The starting design was a 79-residue minibinder with two helices and two strands, set against a BFN domain-containing protein from unclassified candidate division Zixibacteria. All structures and binding effects here were computed, and only experiments could confirm them.

Target: MMRQMYVSGLAIDMGTNSPVVVLAETQDEGKRVLPIWIGHAEAAAIAMKLADLSIKRPLTHDLMKLIIDGFDGKVIKVVINDLRDQTFYAQIYVERENSLLTIDARPSDSIALALRCDAPIYVANHVLEADRKKTGLSEEDRAQSLRERLKKINPEDFGKFSFNE

Starting design: DDDDERDVRRFLELFDFLFELAAEISGGGILLFKIRKGVVKVRYYPLDDDEDRERQIYEAIEEFEEEDEEFEEELERRR

Co-folded model of the target and the binder:
Amino acid sequence: MMRQMYVSGLAIDMGTNSPVVVLAETQDEGKRVLPIWIGHAEAAAIAMKLADLSIKRPLTHDLMKLIIDGFDGKVIKVVINDLRDQTFYAQIYVERENSLLTIDARPSDSIALALRCDAPIYVANHVLEADRKKTGLSEEDRAQSLRERLKKINPEDFGKFSFNE
Amino acid sequence: DDDDERDVRRFLELFDFLFELAAEISGGGILLFKIRKGVVKVRYYPLDDDEDRERQIYEAIEEFEEEDEEFEEELERRR
């Protein structure tokens, strides 16, 4: 079973100085998140598309789309389909004439390309379940832990940072 | 378009600044940000060294998501 996801945001894991892309389920209630540690260049490509920014000269992921288009292909979806040894694996599905091609790719490149192609992003349900079991998260444990943490945290201690300059 | 190129340059400079800031903070938590048209929302979550790091990152991300959903729901309830 596949779950449709969207790019909810980005993060920087300051312990490793690594960017993270955050996927979230499109469902309204009980939606799960999937953070994926990615490279700086791929994070920048994702961020630029999320900001709805375009430039005249194509960047790498734009060029990938143009090449696929030039061979009469259409990216119809990307799927994050496996988690092995803490590494996520992805496939890009390209339709060409009456054929369906699958291309193994990094999740970061697949996501950056999917955004440019307006193609849906899917995550296999077993990948989401395996990732959450690995981290020890459950609905009850998460809700209870959050409530206990909120009791200890004064909201004013976080301050309100809004990047508006 | 010159305005588009300027906006792209300013955004990439902001993105690079966030990584420079992260590199200067030792021991660190996680810096979350959401990108919307014309706006970047940033929030820092410190992490407790006595707790599982990955679990705390998931909790911070889910908290950040929940805040955004509550805000959007409130706006939809208003006219």
């Amino acid at each position: 079973m596949m779950r449709q996801m969207y790019v909810s945001g980005l993060a920087i894991d300051m312990g490793t100085n690594s960017p993270v892309v955050v996927l979230a389920e499109t469902q309204d209630e009980g939606k799960r998140v999937l953070p994926i540690w990615i490279g700086h260049a791929e994070a920048a490509a994702i961020a630029m598309k999320l900001a709805d920014l375009s430039i005249k000269r194509p960047l790498t992921h734009d060029l990938m789309k143009l090449i696929i288009d030039g061979f009469d292909g259409k990216v119809i979806k990307v799927v994050i389909n496996d988690l092995r040894d803490q590494t996520f694996y992805a496939q890009i599905y390209v339709e060409r004439e009456n054929s369906l091609l699958t291309i193994d790719a990094r999740p970061s490149d697949s996501i950056a390309l999917a955004l440019r192609c307006d193609a849906p992003i899917y995550v296999a349900n077993h990948v989401l379940e395996a990732d959450r079991k690995k981290t020890g998260l459950s609905e009850e444990d998460r809700a209870q832990s959050l409530r206990e943490r909120l009791k200890k945290i004064n909201p004013e201690d976080f301050g309100k940072f809004s990047f508006n300059e | 378009d010159d305005d588009d190129e300027r906006d792209v340059r300013r955004f990439l400079e902001l993105f690079d600044f966030l990584f420079e800031l992260a590199a200067e903070i030792s021991g660190g938590g996680i810096l979350l940000f959401k990108i919307r048209k014309g706006v970047v929302k940033v929030r820092y979550y410190p992490l407790d060294d006595d707790e599982d790091r990955e679990r705390q990152i998931y909790e911070a991300i889910e908290e950040f998501e929940e805040e955004d959903e509550e805000f959007e729901e409130e706006l939809e309830r208003r006219r």

The binder's first strand paired with a target strand, with backbone hydrogen bonds from G29, L31 and F33 to target M14, I12 and L10, respectively. On its first helix, V8, F11, F15 and F19 covered a largely hydrophobic surface running from target I55 and M48 to P19. Its second helix laid I57, Y58 and I61 against target W37, P35 and V33, with salt bridges nearby.

The first design was F33E+K34A. Binder F33 had rested against target L10, A11 and I12, while K34 hydrogen-bonded to target S8. The modelled interface deteriorated sharply, and the binder could no longer be placed reliably. Putting a charge in a hydrophobic site was a likely cause, though the two swaps were not separated.

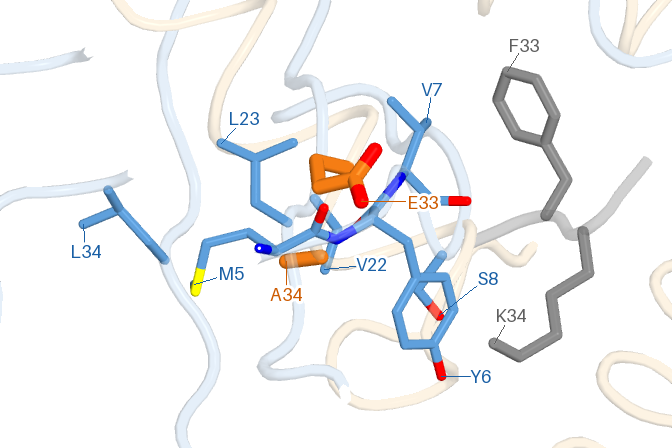
F33E+K34A laid onto the earlier pose near target Y6, V7, S8 and V22, with old side chains gray, new ones orange and target residues blue. Each close-up shows one of several predicted models, with close polar atoms joined by dashes; the description keeps to bonds found in a majority of the models.

K34L replaced only the lysine that bonded to target S8. This was predicted to be harmful. Leucine merely grazed S8, and its side chain cannot form hydrogen bonds, which probably explained the loss.

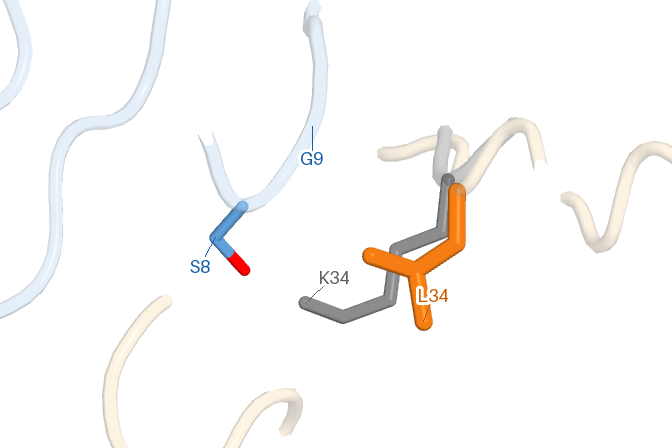
K34L beside target S8 and G9.

F33R exchanged the ring lying against target L10, A11 and I12 for arginine. The modelled interaction became much weaker, with no dependable placement of the binder. Since both charges had now fared badly, the site appeared to need a nonpolar side chain.

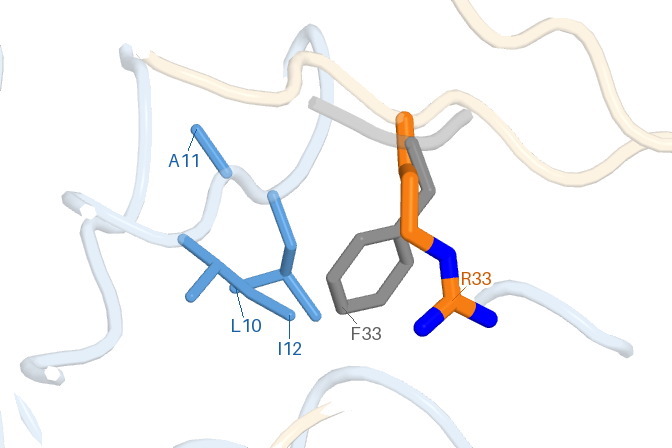
F33R with target L10, A11 and I12.

G29Q added a side chain where glycine had made a backbone hydrogen bond with target M14. The modelled interface deteriorated. Glutamine kept the bond and touched M14, but binder Y44 lost its contact with M14, and binder L31 its side-chain contact with target I12. The added bulk may have displaced these neighbours.

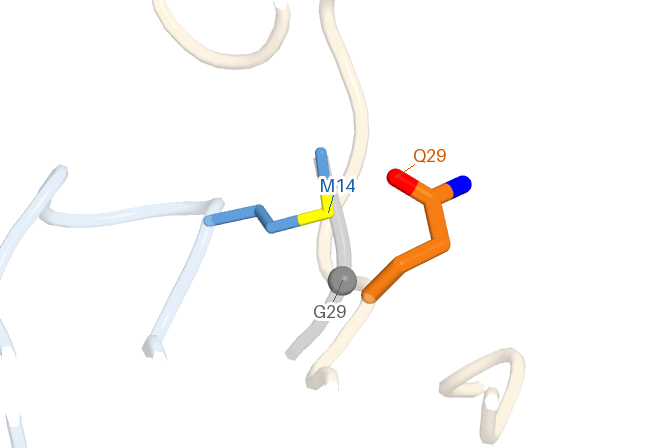
G29Q next to target M14.

L14F+D68R changed one residue on each binder helix, neither in steady contact with the target. The modelled interaction got stronger, and this design became the baseline. F14 reached target F161, while R68 lay against target Y6 and hydrogen-bonded to it, despite the like charge of target K31 nearby. Binder E65 also gained a bond to Y6. Either larger side chain could have helped by engaging an aromatic residue.

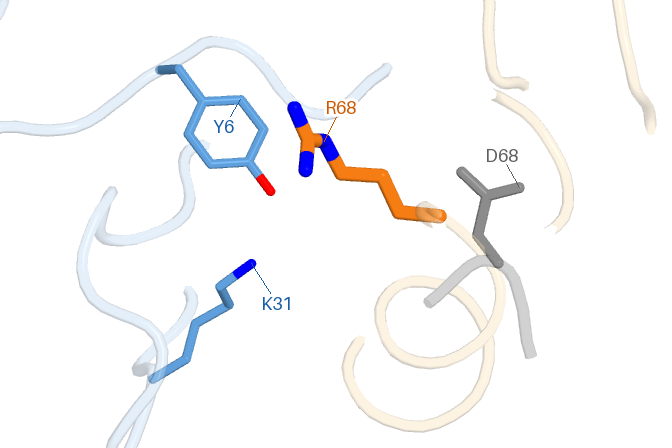
D68R with target Y6 and K31.

In K34Q+K41Y+E54T, the outgoing K34 had bonded to target S8, K41 had brushed target G159, and E54 had touched target T135 and formed a salt bridge with target K134. The combination was predicted to be harmful. The binder shifted, with Q34 bonding to the S8 backbone, Y41 meeting target K160 and T54 still touching T135. The lost salt bridge may have mattered, but no swap was isolated.

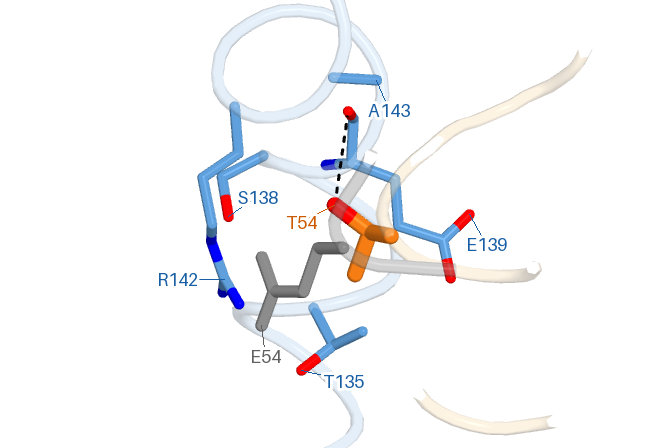
E54T, with the old binder laid onto the new pose, near target T135, S138, E139, R142 and A143.

D1P+F14V+K41P replaced an aspartate paired with target K56, the ring touching target F161, and the lysine near target G159. The modelled interaction weakened greatly. The pose moved, and none of the new residues held a steady contact. Valine was probably too short to reach F161, and proline, lacking a backbone NH, may have disturbed the binder's second strand.

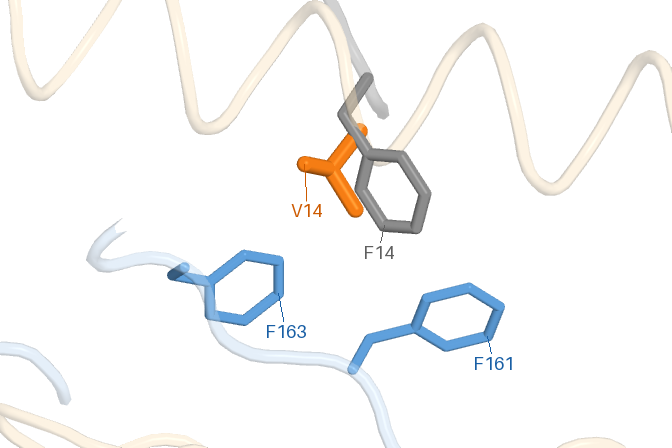
F14V with target F161 and F163.

Next came F33Y+K41N+Q56W. Binder F33 had contacted target L10, A11 and I12, K41 had only skimmed target G159, and Q56 had no steady partner. The modelled interface deteriorated severely. Yet Y33 kept the old contacts, N41 touched target K160, and W56 reached target R149 and I153. The contacts did not explain the result, although a hydroxyl in the hydrophobic site at position 33 was one suspect.

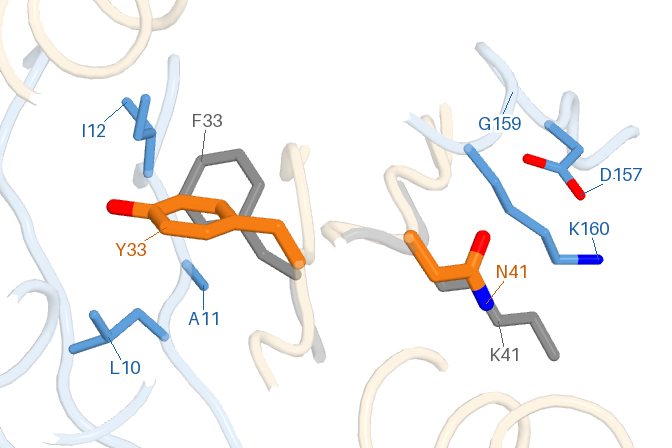
F33Y+K41N with target L10, A11, I12, D157, G159 and K160.

D7N+L31M altered an aspartate lightly touching target L53, F163 and N164, and a leucine held against target I12. The pair was predicted to be helpful and was carried forward. N7 remained peripheral, whereas M31 kept its backbone bond and contact with I12 and also reached target F158. Binder L21 and V40 gained contacts with target F158 and F163, respectively. Flexible methionine may have helped gather the target's aromatic tail against the binder, though N7 could also have contributed.

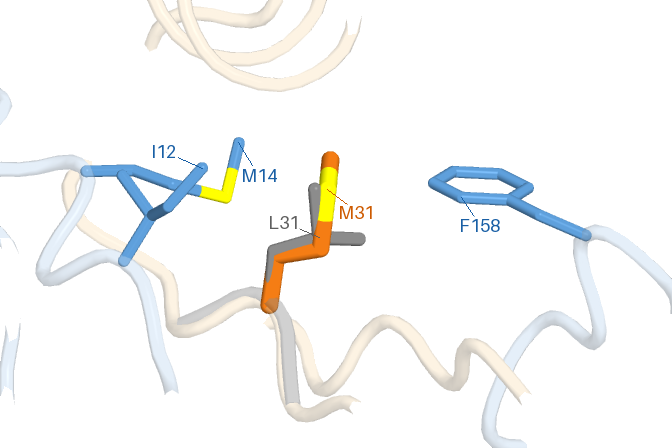
L31M among target I12, M14 and F158.

F33L put a smaller hydrophobic residue in place of the ring against target L10, A11 and I12. The modelled interface improved, giving a new baseline. Leucine kept the backbone bond, and its side chain touched only L10, while binder F15 gained contact with L10 and binder M31 with target M14. Leucine seemingly filled the site while letting its neighbours settle closer.

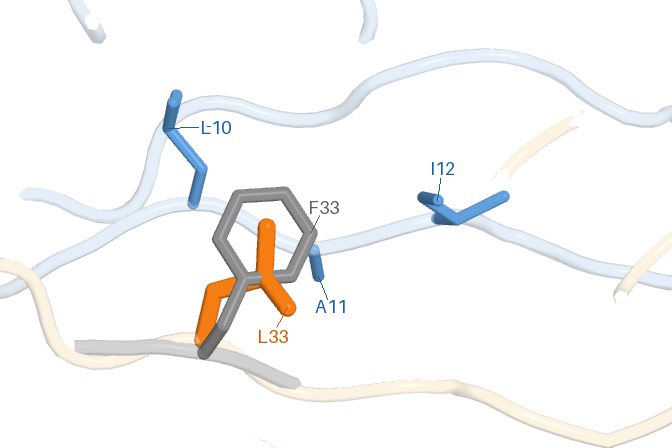
F33L with target L10, A11 and I12.

In D4A+K37D+D52E, binder D4 had grazed target S54 and I55, K37 had made a backbone bond with target L50, and D52 had no steady contact. The modelled interaction strengthened, and all three swaps were kept. A4 and E52 engaged the target no more than their predecessors, while D37 made a backbone hydrogen bond to target N164. Binder N7, R10 and P46 gained contacts with target F163, S162 and N154, respectively. A better hold on the tail may have outweighed the loss of other polar contacts, including binder K34's bond to target S8.

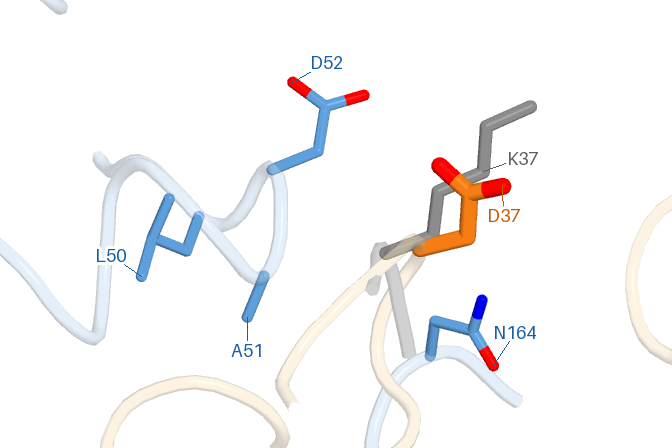
K37D near target L50, A51, D52 and N164.

R10E+I30M replaced an arginine that bonded to the backbone of target S162 and touched target F163, along with an isoleucine against target A11. The swaps were predicted to be harmless but offered no gain, so the baseline stood. E10 kept the F163 contact without the bond, and M30 met target I12 and D13. Salt bridges gained by binder R55 and E62 may have offset the lost bond.

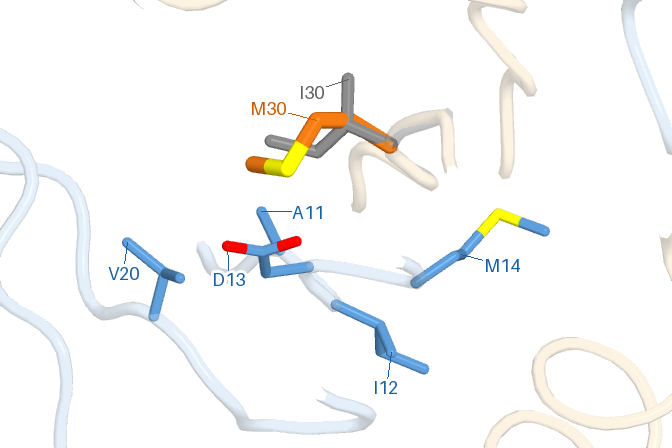
I30M with target A11, I12, D13, M14 and V20.

D37S+E54I changed the aspartate bonded to target N164 and the glutamate touching target T135. The modelled interface was essentially unchanged, and neither swap was adopted. Both contacts survived, suggesting that they did not depend on a negative charge.

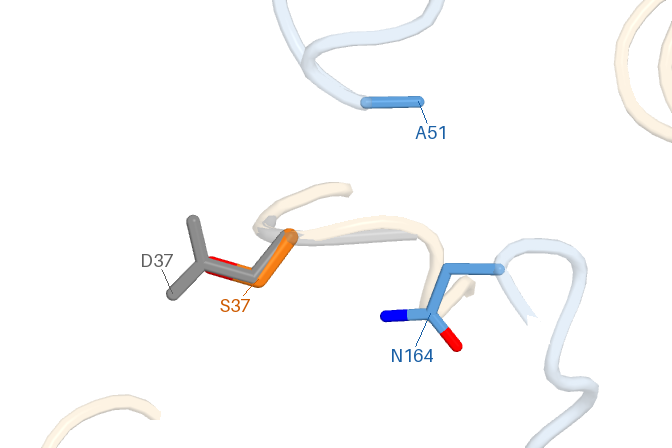
D37S beside target A51 and N164.

E59A removed a glutamate that lay against target R149 and L150 and formed a salt bridge with R149. The modelled interaction stayed about as strong, and the baseline was retained. Alanine made only slight contact with target L146 and L150, but binder D50 took up a salt bridge with R149, probably compensating.

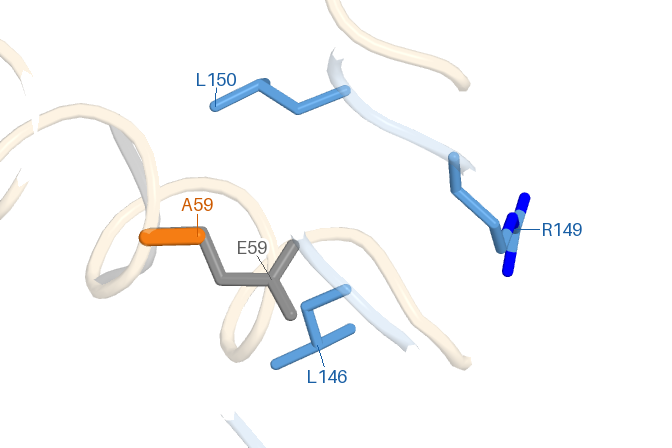
E59A with target L146, R149 and L150.

L33V shortened the side chain resting on target L10. This was predicted to be very harmful. Valine kept the backbone bond and still touched L10, but binder I35 lost its L10 contact, and binder N7 and R10 lost theirs with target F163 and S162. The shorter, beta-branched residue may have underfilled the site, loosening the interface beyond it.

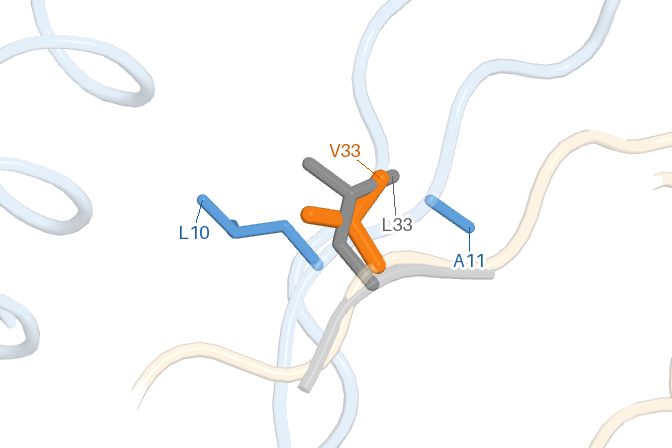
L33V with target L10 and A11.

The best design overall carried D4A+D7N+L14F+L31M+F33L+K37D+D52E+D68R. Its modelled interaction was much stronger than that of the start, and its interface was predicted with confidence.

Best design: DDDAERNVRRFLEFFDFLFELAAEISGGGIMLLKIRDGVVKVRYYPLDDDEERERQIYEAIEEFEEEREEFEEELERRR

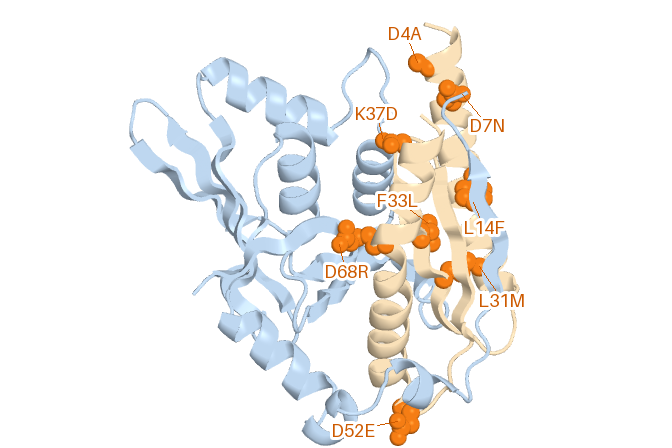
The whole final complex, with the target pale blue, the binder pale orange and side chains that differ from the start as orange spheres.

The predictions favored a binder that paired its first strand with target L10 to M14 and surrounded that pairing with hydrophobic side chains. Binder position 33 did best with leucine and tolerated phenylalanine, while designs with a charged residue, tyrosine or valine there fared far worse. Glycine was preferred to glutamine at 29, and lysine to leucine at 34. Binder V8, F11, F15, F19 and I35 supplied nonpolar cover for the target's hydrophobic face, as I57, Y58 and I61 did around target P35 and W37, though none of these was varied.

The favored designs also held the target's aromatic tail, F158 to F163, using binder F14, M31 and L21 and backbone pairing from V40, V42 and Y44, and reached target Y6 with R68. The swaps at 14, 31 and 68 each arrived with another, so their separate value remained uncertain. Shrinking position 14 and placing proline in the second strand were suspect on similarly mixed evidence. Charges at binder positions 10, 37, 54 and 59 appeared replaceable in the best design, where the predictions depended more on a close hydrophobic fit than on any of those charges.